Q: The target is a bacterial Roadblock/LAMTOR2 domain-containing protein: MMVERLRELQASSPDIEASAIVSVDGLTIASALPQGVEEDRVSAMSAAMLSLGERIANELGRGSLDQVYIKGEKGYVVLMSVGEEAVLTALAREQAKLGLLFLDMRRAAEDLTKMI

The starting binder is an antibody Fv: VH: EVKLLESGGGLVKPGGSLKLSCTASGIKLEFFETSWVRQIPEKRLEWVASIQNNGKIFYPDSVAGRFTISRDNVRNILYLQMSSLRSEDTALYYCARGFRLSYWGQGTLVTVSS VL: DIVMTQAAFSNPVTLGTSASISCRSTKSVKEDDLGSSFYWYLQKPGQSPQLLIYQITNRFSGVPNRFSSSGSGTDFTLRISRVEAEDVGVYYCAQQEGHPYTFGGGTKLEIK

This is the structural model for those sequences.
């Protein structure tokens, strides 16, 4: 179950506050979001980040997009591809260790790719 | 590996009805947009219906009111119910998966002729 | 509806040389959705269409890097370097900015 896998990600990586898997057209496939976080808004923003990130990577000769992260004062938003048409998005606390965050998310993305 | 297999095509007279099926494996239709696209052999491709993972449905004016797309998430089958068929509906009908139409079936031929 | 226009045939090319295929739309594709909804598909003889390029420039998985695509606004070009016999087929451009999705009429790649 994809929602269960998202909850496992958040349980094993306590700096991850929320996660979702989103289709590239901005529609939610599954989510584990705290109260007050609008699912549709997270999904639309995930698709926008993917679209712009893919364009930048291709236009600047960086190849296929692998991941995107945004660091703000209150933490991170991280996106990784799930197959060809979906993405895993996570919100992480500012104290997150980026190396561990990326590793945990990549393992989750690999598992989620098998479920879609 | 994603596989899509269309069926249900055949010969039908103008004004008749036909129901197409697309059986999917290697992917669950409930999570992605799936579409029907038709092609007159060696000619143009024309989109004819889509259903999104959230259940929203879209048709072009050329088939609106005559075609109905639906999805059985348990059996993982996409359907196209066609009615009031016309000769210009004669085509090879593909199902195609995803917003990017990344995977296509082999098509099922619908012939509308007297 | 956005009409996508392609010439029915490419200029014939010799194997190992480059080919270009053009597509023009009646309305600028994308811009409002922070992304591009422009695609290229290849239909090899006797086969279903297959996705080559999405979002104007991005190669789909498994597509060789000798395929490239560029363009903006209403004018788009697919380029094939070092054309091989397996590249023979009909190339369709498409836009999916919103419904209805529309396809070009297809350009047949010819080899001398």

Where is the site?

A: It spans target residues Ser23 to Ile29, a helical face including Ser51 and Glu54, the acidic pair Glu84 and Glu85, and both ends of the chain. All structures and binding effects here are computed predictions, not experimental measurements. HC and LC mark the binder's heavy and light chains, each numbered sequentially, and the parent is the best design so far.

Q: How does HC F32S with LC Y54R fare?

A: It ranks far worse. In the parent, HC Phe32 in CDR-H1 rests against target Ser23 and Glu85, while LC Tyr54 in the framework hydrogen-bonds to target Glu54. The mutant cannot be placed reliably. Lost hydrophobic packing may matter, but the two effects cannot be separated.

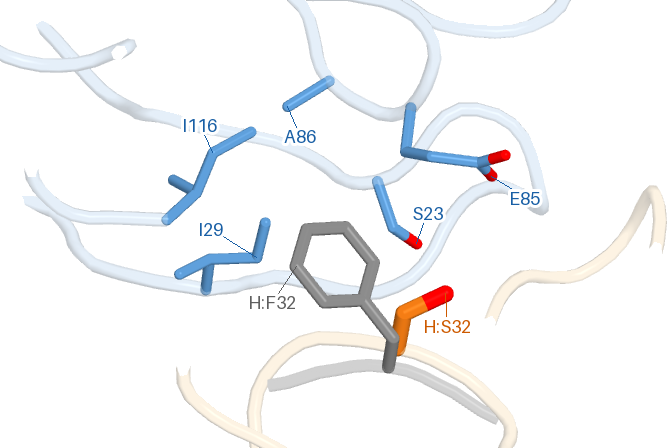
HC F32S near target Ser23, Ile29, Glu85 and Ile116, with the old side chain gray, the new one orange and target residues blue. Throughout, dashed lines are the polar contacts of just the one model drawn; the text goes by what most predictions agree on, which may be fewer bonds.

Q: What about LC Y54N alone?

A: The mutant ranks about level, so the parent stays. The shorter asparagine loses tyrosine's hydrogen bond and packing with target Glu54, while HC Arg97 gains a salt bridge to target Asp25. The tyrosine's contacts seem dispensable, or at least replaceable.

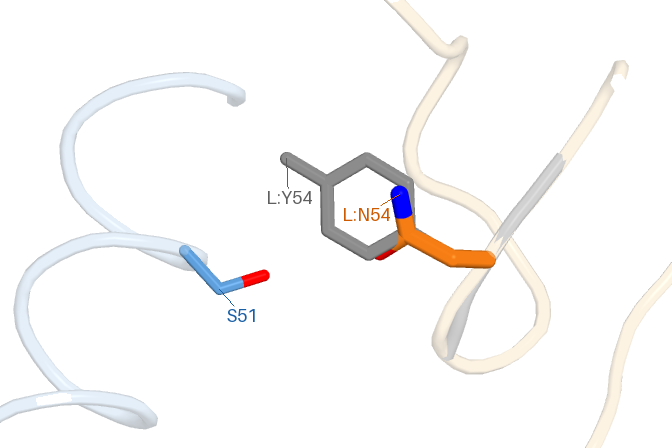
LC Y54N near target Ser51, with the old binder laid onto the new pose.

Q: And LC Y54G with LC S61L?

A: This scores far below the parent, with no dependable pose. Glycine removes the side chain that meets target Glu54, and leucine enlarges a CDR-L2 residue that only grazes target Glu84. Since asparagine is tolerated at LC position 54, added flexibility or leucine's bulk is a likelier cause than the missing ring.

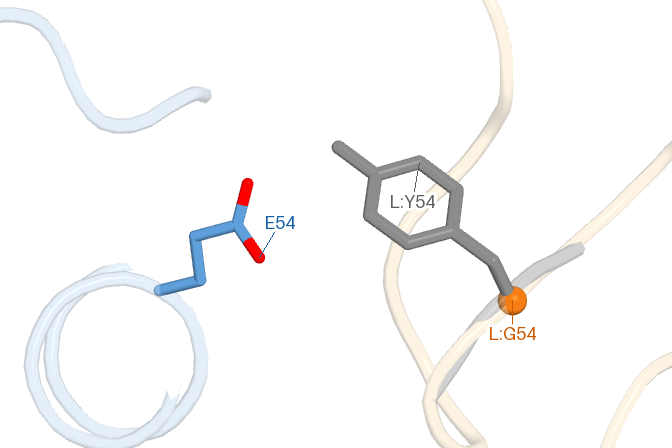
LC Y54G near target Glu54, with the mutant laid onto the parent's pose.

Q: What does HC N53D do?

A: The modelled interface deteriorates sharply, and the pose becomes uncertain. HC Asn53 in CDR-H2 lies against target Leu27 and hydrogen-bonds to the backbone of target Thr28. Aspartate has a similar shape, but its side chain cannot donate that kind of bond and brings negative charge to an acidic site. Either could explain the drop.

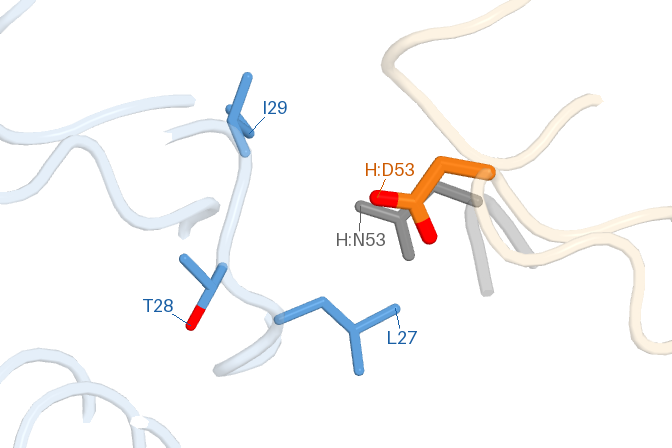
HC N53D beside target Leu27, Thr28 and Ile29.

Q: How about HC F32N with HC R100K?

A: The pair ranks far lower and yields no trustworthy pose. The HC Phe32 ring is gone, as is HC Arg100 in CDR-H3, which contacts target Val24 and forms a salt bridge with target Glu54. Lysine keeps the charge but not arginine's broad hydrogen-bonding tip. Either substitution could be responsible.

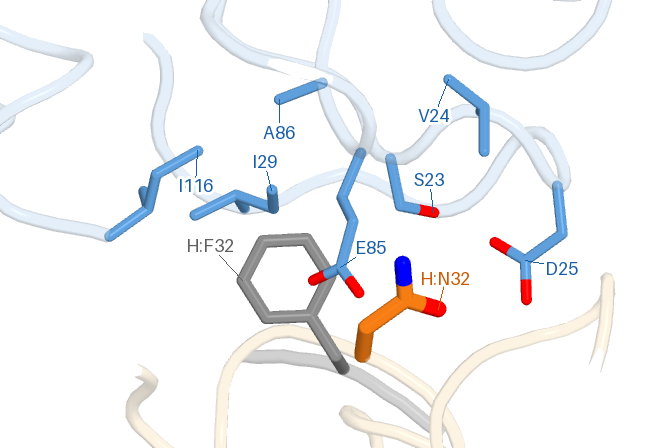
HC F32N among target Ser23, Asp25, Ile29, Glu85 and Ile116.

Q: And HC R100I with LC S61G?

A: It also ranks far worse, without a settled placement. Isoleucine cannot form the salt bridge to target Glu54. That looks costlier than losing the marginal contact of LC Ser61, though glycine could also loosen its loop.

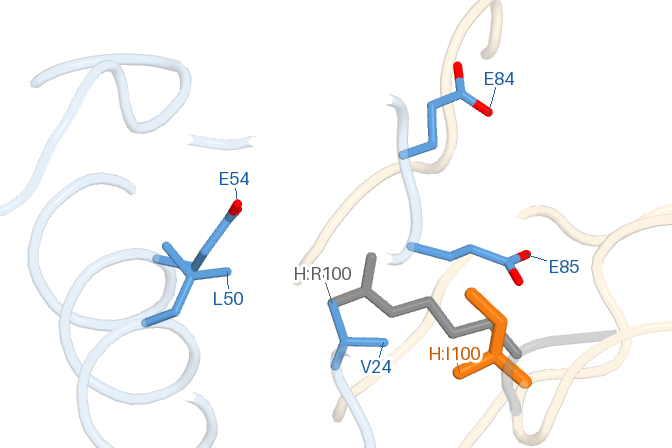
HC R100I with target Val24, Glu54, Glu84 and Glu85.

Q: What happens with HC K28I and HC F31Y?

A: The modelled interface improves greatly, and this mutant becomes the parent. HC Lys28 only brushes the target's C-terminal end, whereas isoleucine packs against target Ile116 and their backbones hydrogen-bond. HC Tyr31 keeps phenylalanine's contacts with target Met2 and Ile29 and adds Ile116. Elsewhere, HC Arg97 bonds to the backbone of target Ile116, HC Phe32 reaches target Ala86, and LC Leu34 meets target Asp25. CDR-H1 seems to fit this hydrophobic patch better, though neither substitution can be credited alone.

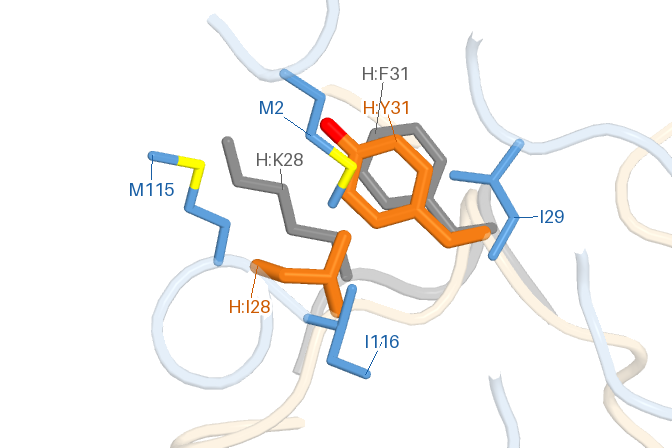
HC F31Y and HC K28I with target Met2, Ile29, Met115 and Ile116.

Q: What about HC N54D with HC R97E?

A: That scores far below the new parent and has no reliable pose. HC Asn54 hardly meets target Leu27, but HC Arg97 makes a salt bridge with target Glu85 besides its bond to Ile116. Two more carboxylates facing an acidic surface plausibly cause repulsion.

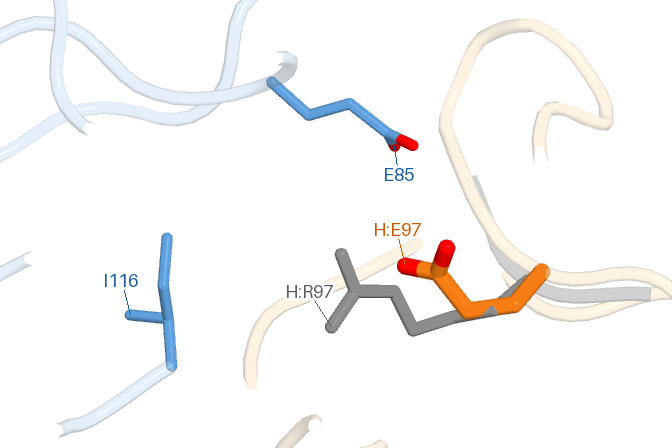
HC R97E near target Glu85 and Ile116, with the mutant laid onto the parent's pose.

Q: How does HC F32L do?

A: It ranks higher and is carried forward. Phenylalanine touches target Ser23, Ile29, Glu85, Ala86 and Ile116, while leucine keeps only Glu85 and Ile116. However, the backbones of HC Phe99 and HC Arg100 now hydrogen-bond to target Glu85, and HC Phe99 reaches target Val24. A smaller, still hydrophobic residue may let CDR-H3 settle closer. This apparently outweighs losing the HC Arg97 salt bridge, HC Ile28 packing against target Ile116, and a bond from LC Ser61 to target Glu84.

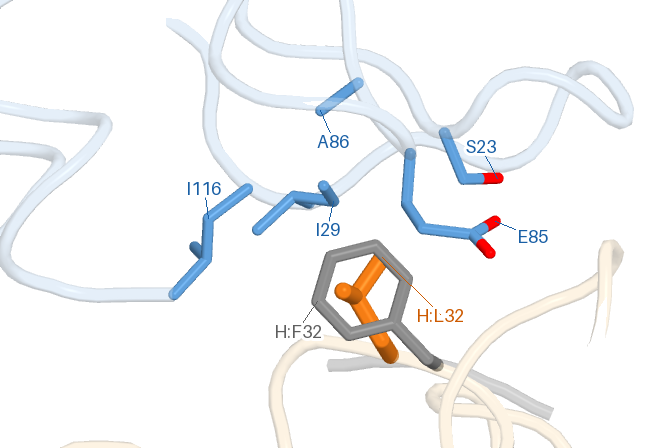
HC F32L among target Ser23, Ile29, Glu85, Ala86 and Ile116.

Q: And LC S36A with LC Y101R?

A: The mutant scores above the parent and replaces it. Neither position, in CDR-L1 and CDR-L3 respectively, touches the target consistently before or after. HC Ile27 gains packing against target Met115, but the contacts do not explain how these substitutions help.

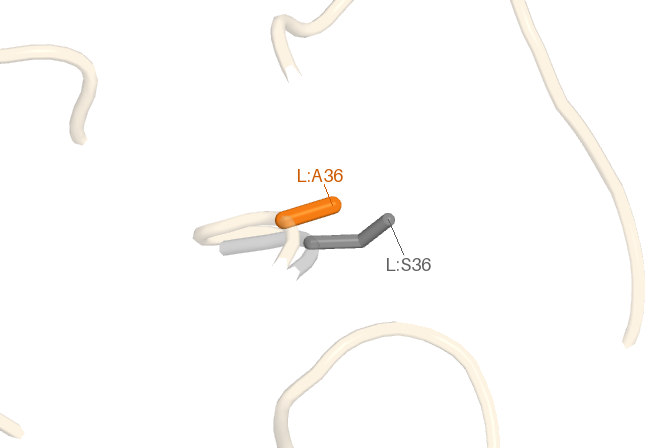
LC S36A, with no target residue close enough to be drawn.

Q: What comes of HC E33D with LC D33G?

A: It ranks far lower. Shortening HC Glu33 still leaves a negative charge near target Asp25. LC Asp33 skims target Ala48 and Ser51, while glycine skims Arg55, and packing against target Met115 passes from HC Ile27 to HC Ile28. These small shifts leave so large a fall unexplained, although glycine may unsettle CDR-L1.

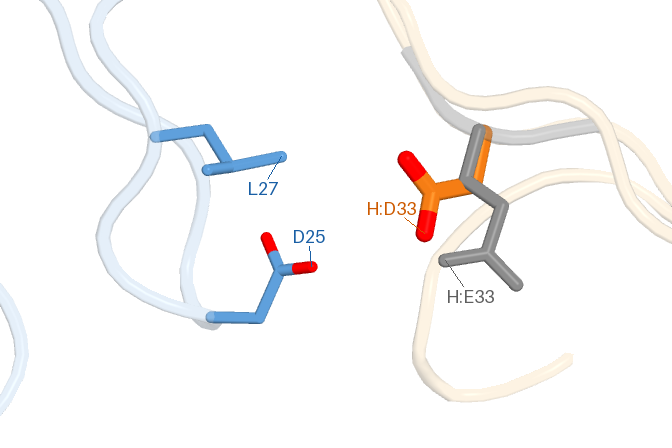
HC E33D beside target Asp25 and Leu27.

Q: How about HC F99I?

A: The modelled interface deteriorates. Isoleucine retains the contact with target Asp25 and the backbone bond to Glu85, but misses Val24. CDR-H1 also loses packing and a backbone bond at target Met115, the bond moving to Ile116. The ring's longer reach probably helps span this target loop.

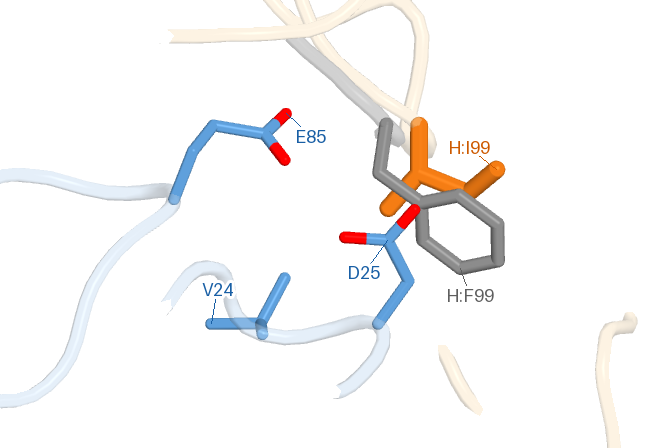
HC F99I with target Val24, Asp25 and Glu85.

Q: And HC L101M?

A: The ranking is essentially unchanged, and the parent is kept. Both residues scarcely reach target Glu85, so this side chain seems peripheral. HC Ser102 gains a backbone bond to that glutamate, while HC Ile27 loses its packing against target Met115.

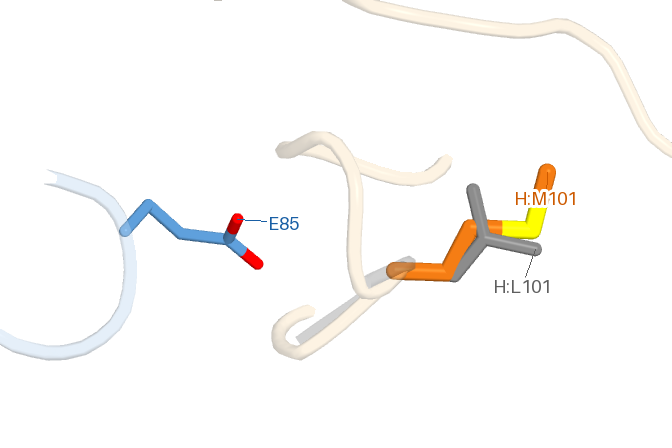
HC L101M near target Glu85.

Q: What does HC Y31M do?

A: It ranks worse. Methionine keeps tyrosine's contacts with target Met2, Ile29 and Ile116, but not Met115. Its neighbours shift too: HC Ile28 takes over from HC Ile27 against target Met115 and moves its backbone bond to target Ile116, which HC Leu32 no longer contacts. A rigid ring may organize this patch better than a flexible chain.

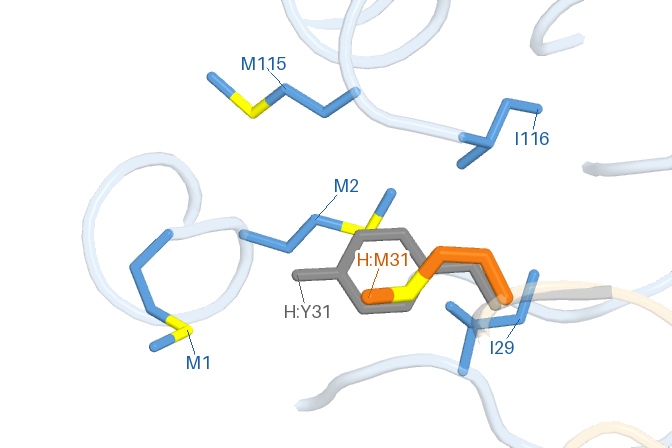
HC Y31M among target Met1, Met2, Ile29, Met115 and Ile116.

Q: And HC G98N with HC Y103F?

A: This mutant scores far below the parent. Asparagine packs and hydrogen-bonds with target Glu85, which glycine hardly touches, but HC Phe99 loses its backbone bond there and CDR-H1 loses contacts with target Met115. Phenylalanine gives up tyrosine's faint contact with target Glu84. The new asparagine may displace a better backbone arrangement, though its effect is not isolated.

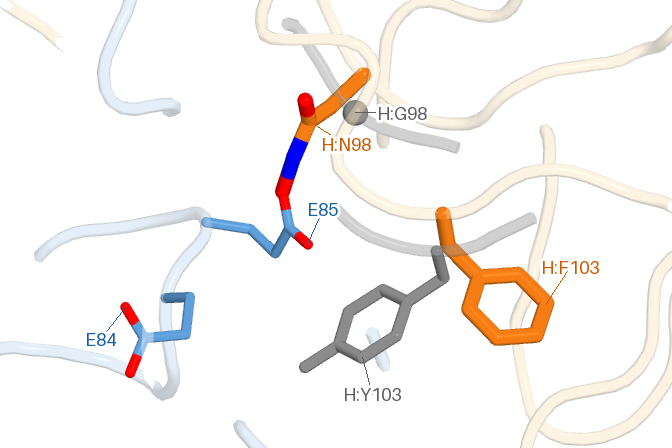
HC G98N and HC Y103F beside target Glu84 and Glu85.

Q: Which design is best overall?

A: The one carrying HC K28I, F31Y and F32L with LC S36A and Y101R. It ranks far better than the start and has a confidently predicted interface: VH: EVKLLESGGGLVKPGGSLKLSCTASGIILEYLETSWVRQIPEKRLEWVASIQNNGKIFYPDSVAGRFTISRDNVRNILYLQMSSLRSEDTALYYCARGFRLSYWGQGTLVTVSS VL: DIVMTQAAFSNPVTLGTSASISCRSTKSVKEDDLGASFYWYLQKPGQSPQLLIYQITNRFSGVPNRFSSSGSGTDFTLRISRVEAEDVGVYYCAQQEGHPRTFGGGTKLEIK

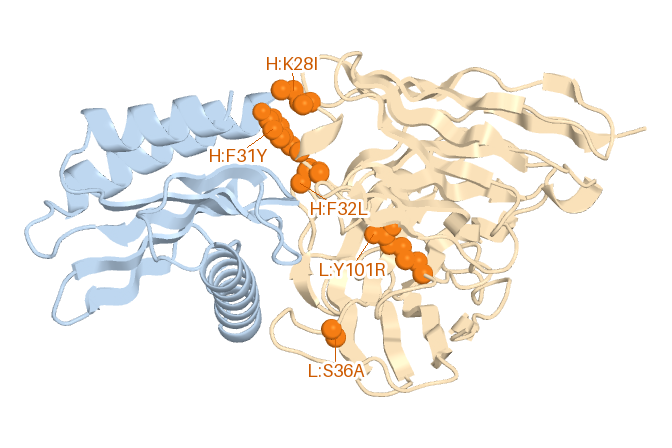
The whole final complex, with the target pale blue, the binder pale orange and side chains that differ from the start as orange spheres.

Q: What does this target want from a binder?

A: The predictions favor a hydrophobic CDR-H1 against the target's chain ends and Ile29, with isoleucines at HC 27 and 28, an aromatic ring at HC 31, and leucine over phenylalanine at HC 32. In CDR-H3 they favor HC Phe99 across target Val24 and Asp25, backbone hydrogen bonds to target Glu85, and probably arginines at HC 97 and 100, which meet target Ile116 and Glu54 respectively. HC 53 suits a neutral amide beside the backbone of target Thr28. The light chain adds mostly polar contacts along the target helix, where LC 54 tolerates asparagine.

The predictions argue against adding acidic residues facing this site or removing the rings at HC 31 and 99. Small polar residues at HC 32, new light-chain glycines and a side chain at HC 98 also look risky, though that evidence comes only from paired substitutions.